# Binding an exposed loop on acetoin dehydrogenase E2

How does a small protein grip a surface made mostly of loops? On dihydrolipoamide acetyltransferase, the E2 component of a Bacillota acetoin dehydrogenase complex, the site mixes greasy leucines, exposed backbone and polar side chains. A binder must cover the nonpolar parts while replacing the hydrogen bonds of any water it displaces.

Target sequence: MATEIIMPTLGLTMTEGTVDTWLKGEGDQVEKGEAVCTISSEKLSHDVEAPAEGTLIKILVPTGEVAPCKDAIGLIGEPGEEVSSKTEKKTQPKKLQKNHQTKNLNL

Starting minibinder, 92 residues: SNKKLKAEKYEKLKAEMPIFFGELEKKGAGEPEIDVIIALADVDAEAFDDLMADILAILKNGGDASDILALIEKEDPDLAKDVKDTIDEMNN

This is the structural model for those sequences.
């Protein structure tokens, strides 16, 4: 059973936040209280801490994307717990990305 | 009682924004500081959001409830009056 990382509410009038960057990648070990991503609203930014120790097994809201407050933005699970998506050879993404801007005209 | 109502307001705010209130407690905010913060949130949620970072900075520098009230008064004297009146209501 995976533990959800939740988009926190940083203000009384805040309804959603942006994931500015992930500090951990899928497959990384995290400790309770360790910063896993940075999020922001119009007024504030904050480092989101892992609510439990484990492995960051899934990023649900990627860097640059928006999520409503209280929605899950990532999942922490046990080492060896299934990763729900197919693993691509993205073991190089932290390097210079070659195909990174494959932003299609999807919208 | 007003103390129980205040405690309920605090618990609701803390459940909604555990990060901010966790930082307050780490900085050693006592009941006087919490009273100001609860009252500000009750009176003007937009002003609360605008001042959250400045409030944390005051506490980081060893400031207290009077410093937070002075910040509010500098930004909006009418708001500061409303906050002070609300504190009085909560504590009476």

All structures and binding outcomes here are computational estimates, and none has been measured. Every mutation is in the binder, and each variant is compared with the baseline, the best design so far.

## 1. A45S+D49H

If A45S+D49H is the only change, does binding stay the same? No, it is predicted to fall sharply. Binder A45 rests on target L12, while binder D49 hydrogen-bonds to the target's L12 and T13 backbone and to T13 itself. Histidine probably cannot reproduce that network, though the variant has no reliable pose to check.

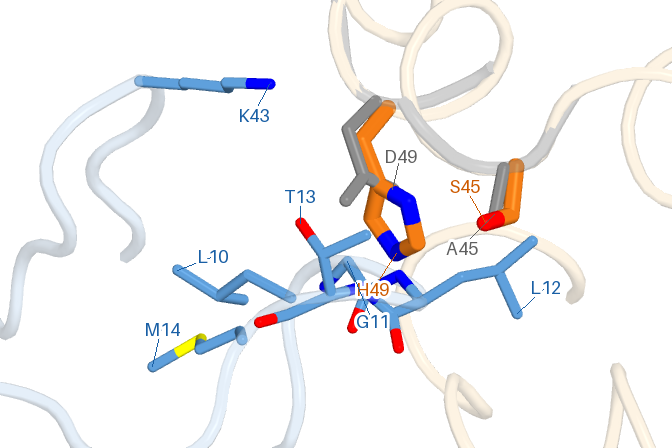
A45S+D49H overlaid on the baseline pose near target L12 and T13, with old side chains gray, new ones orange and target residues blue. In every panel, a dashed line is a polar contact in that particular model; only those that persist from model to model count as bonds in the text.

## 2. A41W+F48M

Is A41W+F48M positive, negative or neutral for affinity? Strongly negative, the prediction says. Binder F48 lies against target L12, which binder A41 only grazes. Tryptophan may crowd that leucine, or methionine may cover it poorly; no dependable complex emerges to tell us.

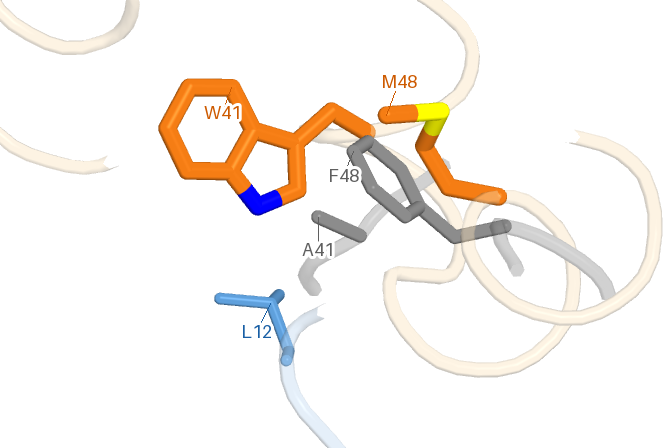
A41W+F48M beside target L12.

## 3. D49W+D50Y

Is binding tighter or looser after D49W+D50Y? Much looser, as modelled, with no settled placement. Aromatic rings replace both the hydrogen-bonding D49 and the binder's D50, which forms a salt bridge with target K43. Added bulk seems a poor substitute for these carboxylates.

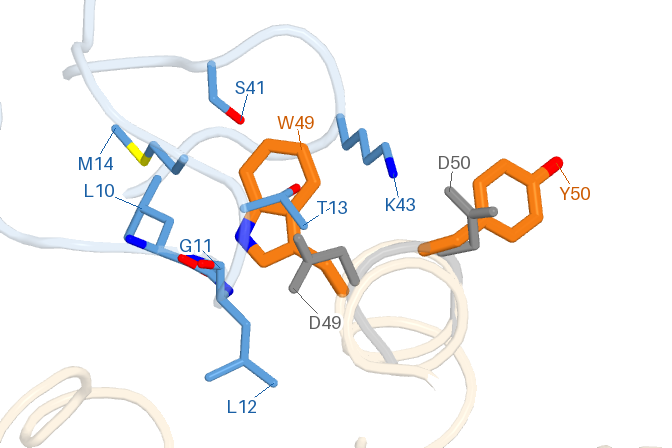
D49W+D50Y overlaid on the baseline pose near target L12, T13 and K43.

## 4. E46Q+D50F

Does E46Q+D50F strengthen or weaken the complex? It is predicted to weaken it, and the pose becomes uncertain. Binder E46 and D50 both pair with target K43. Neutralizing both removes the lysine's charged partners, a plausible cause of the loss.

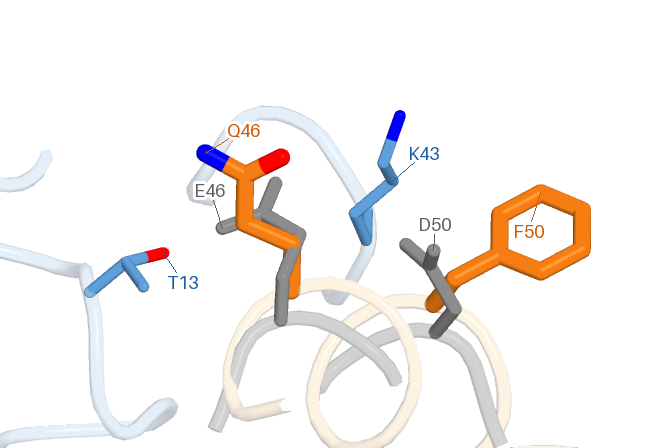
E46Q+D50F near target T13 and K43.

## 5. I19L+F48H

Does I19L+F48H enhance binding? Yes, predicted binding improves, and this becomes the baseline. In the binder's second helix, L19 keeps isoleucine's contacts with target P8 and H46 and also reaches target L10, perhaps because it branches farther from the backbone. Binder H48 covers target L12 as phenylalanine did, and binder E23 gains a hydrogen bond to target H46. Either mutation could be responsible.

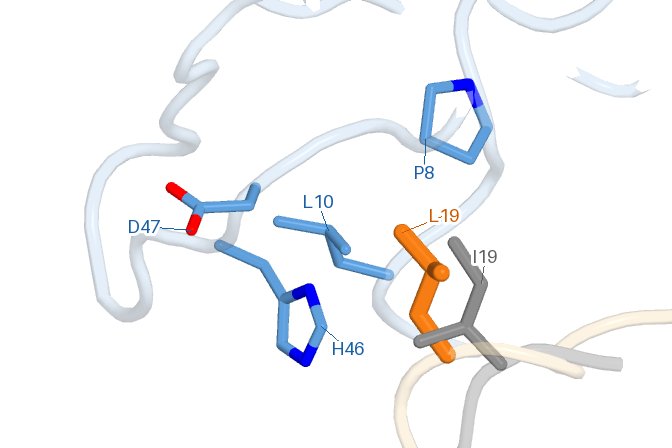
I19L among target P8, L10 and H46.

## 6. A53P+L56R

Does A53P+L56R give stronger binding than the baseline? No, computed binding weakens greatly, leaving no trustworthy pose. Binder A53 only brushes target L44, and binder L56 has no steady contact. Lost contacts explain little here, but proline may distort the fourth helix, which carries much of the interface.

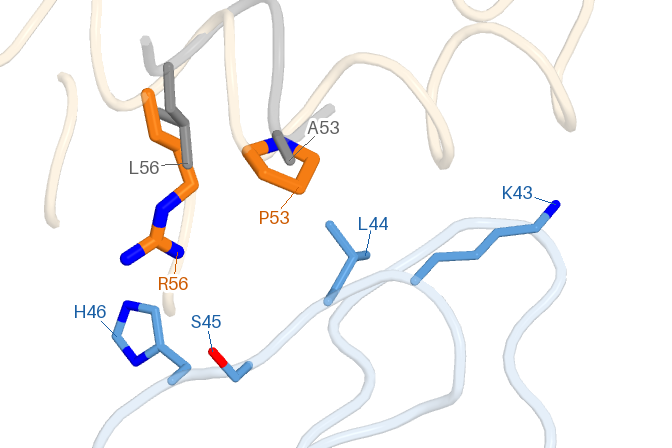
A53P+L56R near target K43 and L44.

## 7. L19S+M52H

Would binding hold steady with L19S+M52H? No, a steep decline is predicted, with no clear binding arrangement. Serine is probably too small and polar to span target P8, L10 and H46 as binder L19 does. Histidine also puts a rigid ring where the flexible binder M52 meets target G11.

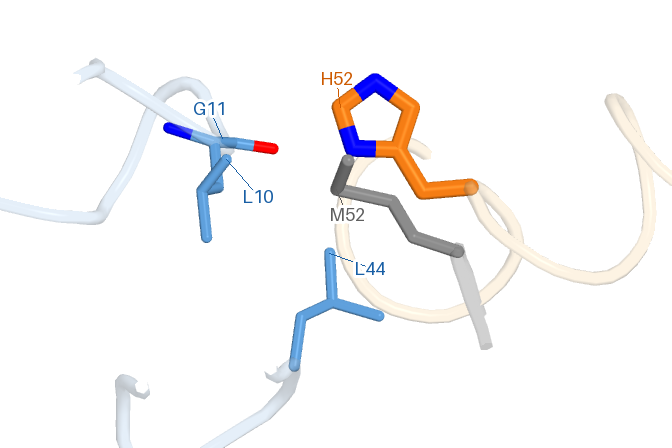
M52H near target L10, G11 and L44.

## 8. E16F+D49N

How does E16F+D49N rate for affinity? Very negatively in the model, which cannot place it reliably. Binder E16 touches target T9 and pairs with target K70, and phenylalanine cannot form that salt bridge. Asparagine keeps the shape of binder D49 but swaps an acceptor oxygen for a donor group, which may suit the target's backbone NH groups poorly.

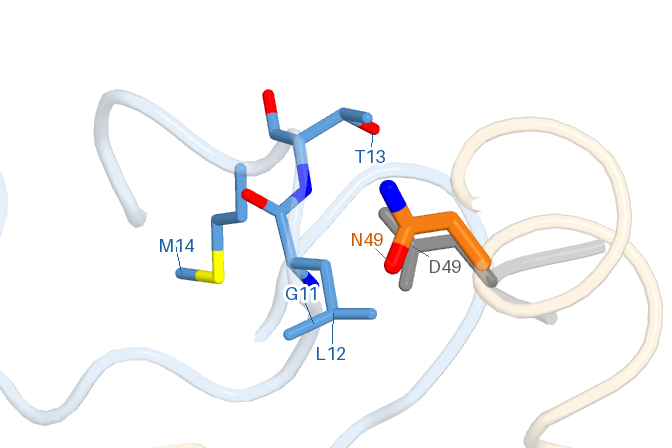
D49N overlaid on the baseline pose beside target G11 through M14.

## 9. E23Y+A41W

Does E23Y+A41W tighten or loosen binding? It is expected to loosen it greatly, and no convincing complex forms. Tyrosine may disrupt binder E23's hydrogen bond to target H46. A41W has now appeared in two poor variants, suggesting limited room near target L12, although it is never tested alone.

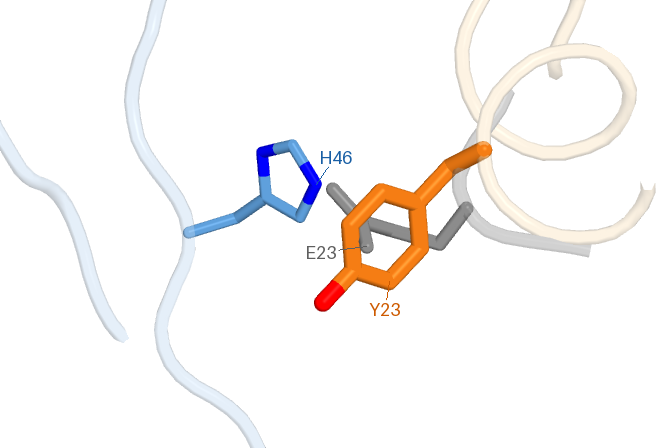
E23Y overlaid on the baseline pose beside target H46.

## 10. E23K+A45R

Is the complex stronger or weaker with E23K+A45R? Far weaker by prediction, with its geometry unresolved. Lysine reverses the charge facing target H46, while arginine puts a long, charged chain where the small binder A45 meets target L12. Either could spoil the fit.

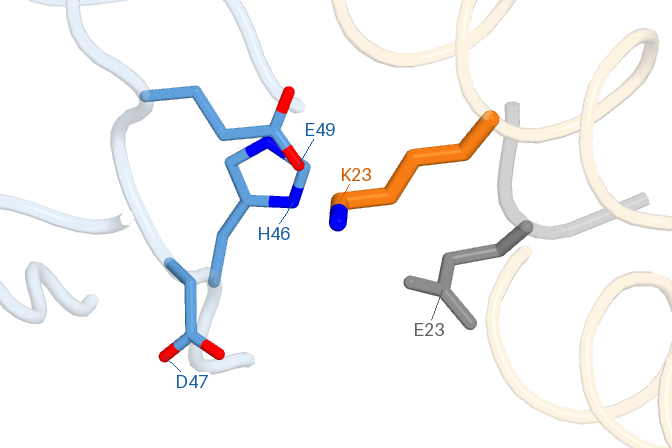
E23K near target H46, D47 and E49.

## 11. E16A+F20E

Is binding enhanced by E16A+F20E? No, it is modelled as much reduced, without a credible pose. Alanine gives up binder E16's reach toward target T9 and K70. Binder F20 only skims target L10, so replacing its ring with a charge may instead disturb the binder's own packing.

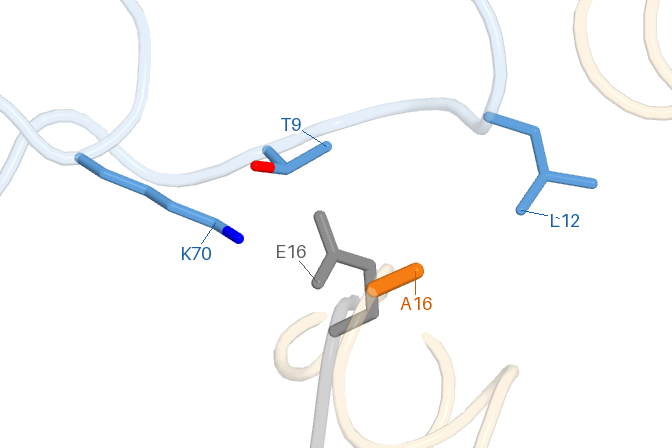
E16A near target T9, L12 and K70.

## 12. M52Q+D64S

Does M52Q+D64S bind more strongly than the baseline? Yes, stronger binding is predicted, and both mutations carry forward. Where methionine leaned on target G11, binder Q52 hydrogen-bonds to the backbone of target L10 and lies against target L44. Binder E16 loosens its contact with target T9. Binder loop position 64 has no steady contact before or after, so the new hydrogen bond is the likelier explanation, though not an isolated one.

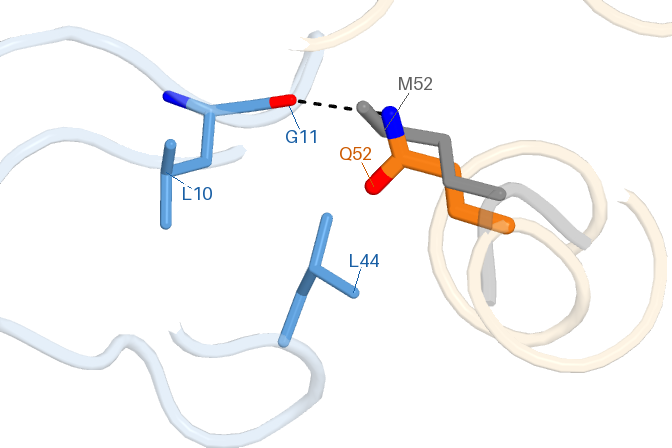
M52Q beside target L10, G11 and L44.

## 13. E16V+E46L

Does E16V+E46L leave binding unchanged? No, computed binding drops heavily and the pose is uncertain. Binder E16 now makes only glancing contact with target T9 and L12, but binder E46 still pairs with target K43. Leucine removes that salt bridge, the more evident loss.

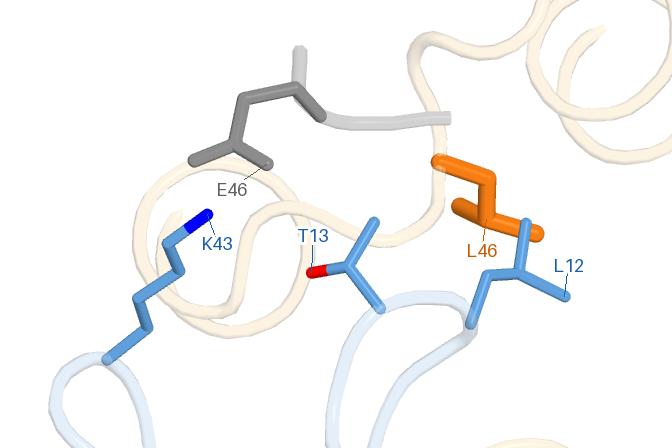
E46L overlaid on the baseline pose near target L12, T13 and K43.

## 14. L13M+H48R

Is L13M+H48R good, bad or neutral for affinity? Most likely very bad, as modelled, and no firm pose results. Binder L13 and H48 both press on target L12. More flexible replacements, one of them charged, may hold that leucine less snugly.

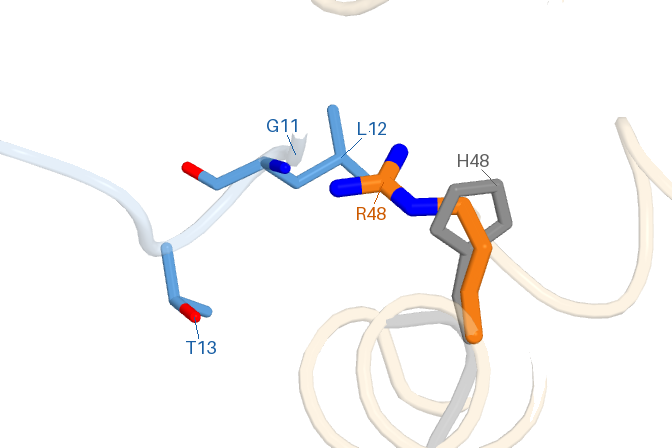
H48R overlaid on the baseline pose near target G11, L12 and T13.

## 15. A45T+D49E

Should we expect tighter or looser binding from A45T+D49E? Much looser, by prediction, with no dependable placement. Glutamate keeps binder D49's charge, but its extra carbon may misalign the hydrogen bonds to target L12 and T13. Threonine also adds a branch beside target L12, so the blame is unresolved.

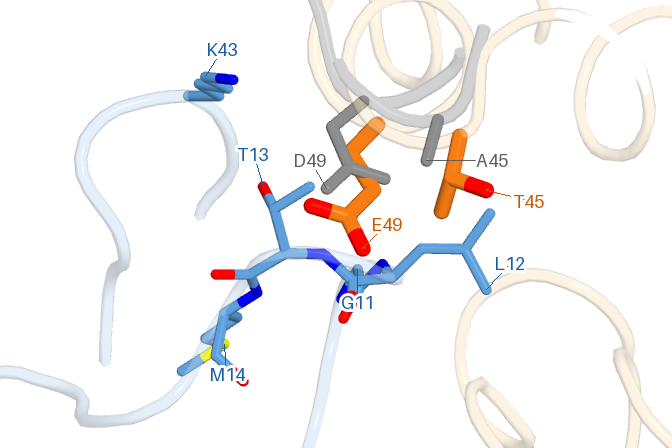
A45T+D49E overlaid on the baseline pose near target L12, T13 and K43.

## 16. F20G+E23D

Does F20G+E23D reinforce or weaken the complex? It is predicted to weaken it severely, leaving the arrangement unclear. Glycine removes a ring near target L10 and may destabilize the binder's second helix. Aspartate may be too short to keep the hydrogen bond to target H46.

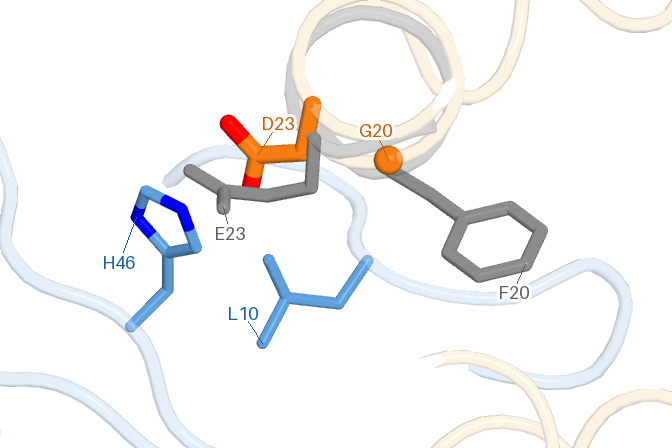
F20G+E23D overlaid on the baseline pose near target L10 and H46.

## 17. E16D+L19W

Does E16D+L19W improve binding? No, it greatly reduces predicted binding. Binder W19 touches target L10, L44 and H46 and hydrogen-bonds to that histidine, but loses target P8. Binder E23's bond to target H46 disappears, and binder D16 only grazes target T9. The new contacts apparently fail to repay those lost.

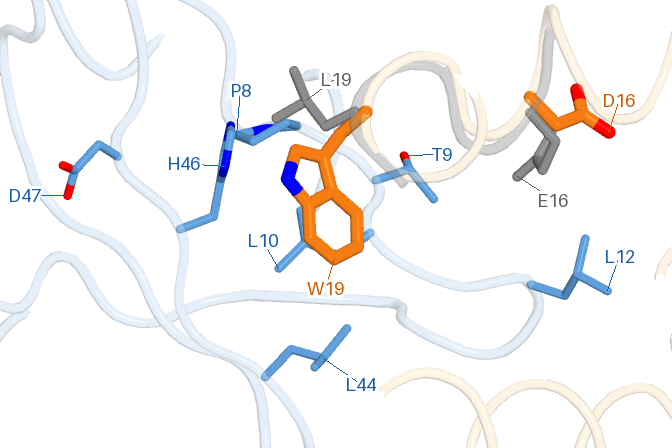
E16D+L19W near target P8, T9, L10, L44 and H46.

## 18. E16K+F20Y

Does E16K+F20Y produce stronger binding than the baseline? Yes, the prediction improves, and both mutations are kept. Binder K16 settles against target T9 and L12, which glutamate only brushed, plausibly using its long hydrocarbon stem. Binder Y20 retains an aromatic ring and lightly touches target L44 as well as L10. Their separate contributions are unknown.

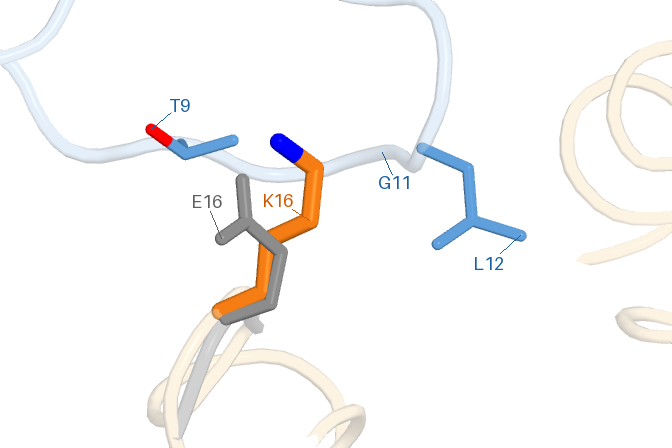
E16K beside target T9, G11 and L12.

## The resulting design

Variant 18 is the best overall, carrying E16K+I19L+F20Y+F48H+M52Q+D64S. It is predicted to bind far better than the start, with a confidently modelled interface.

Final sequence: SNKKLKAEKYEKLKAKMPLYFGELEKKGAGEPEIDVIIALADVDAEAHDDLQADILAILKNGGSASDILALIEKEDPDLAKDVKDTIDEMNN

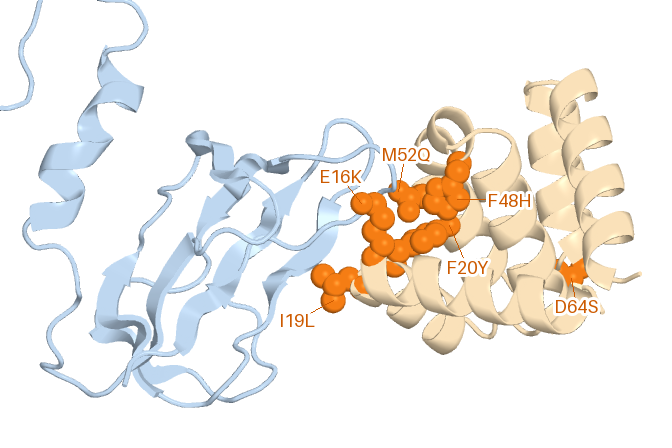
The final complex, with the target pale blue, the binder pale orange and side chains that differ from the start as orange spheres.

## What does this target want?

Since every variant pairs two mutations, these preferences are inferences. The predictions favor enclosing target L12 with binder L13, M17, a small A45 and a ring such as H48, with a long K16 also reaching target T9. Binder L19 suits the patch formed by target P8, L10 and H46, and an aromatic residue is favored beside it at binder position 20.

Among the polar contacts, the predictions favor binder D49 against the backbone of target L12 and T13, Q52 against the backbone of target L10, E23 beside target H46, and the acidic E46 and D50 facing target K43.

They argue against replacing binder D49, even with asparagine or glutamate, and against neutralizing the acids that face target K43. Tryptophan at binder position 19 or 41, larger side chains at 45, and proline in the fourth helix also appear only in variants predicted to bind much more weakly.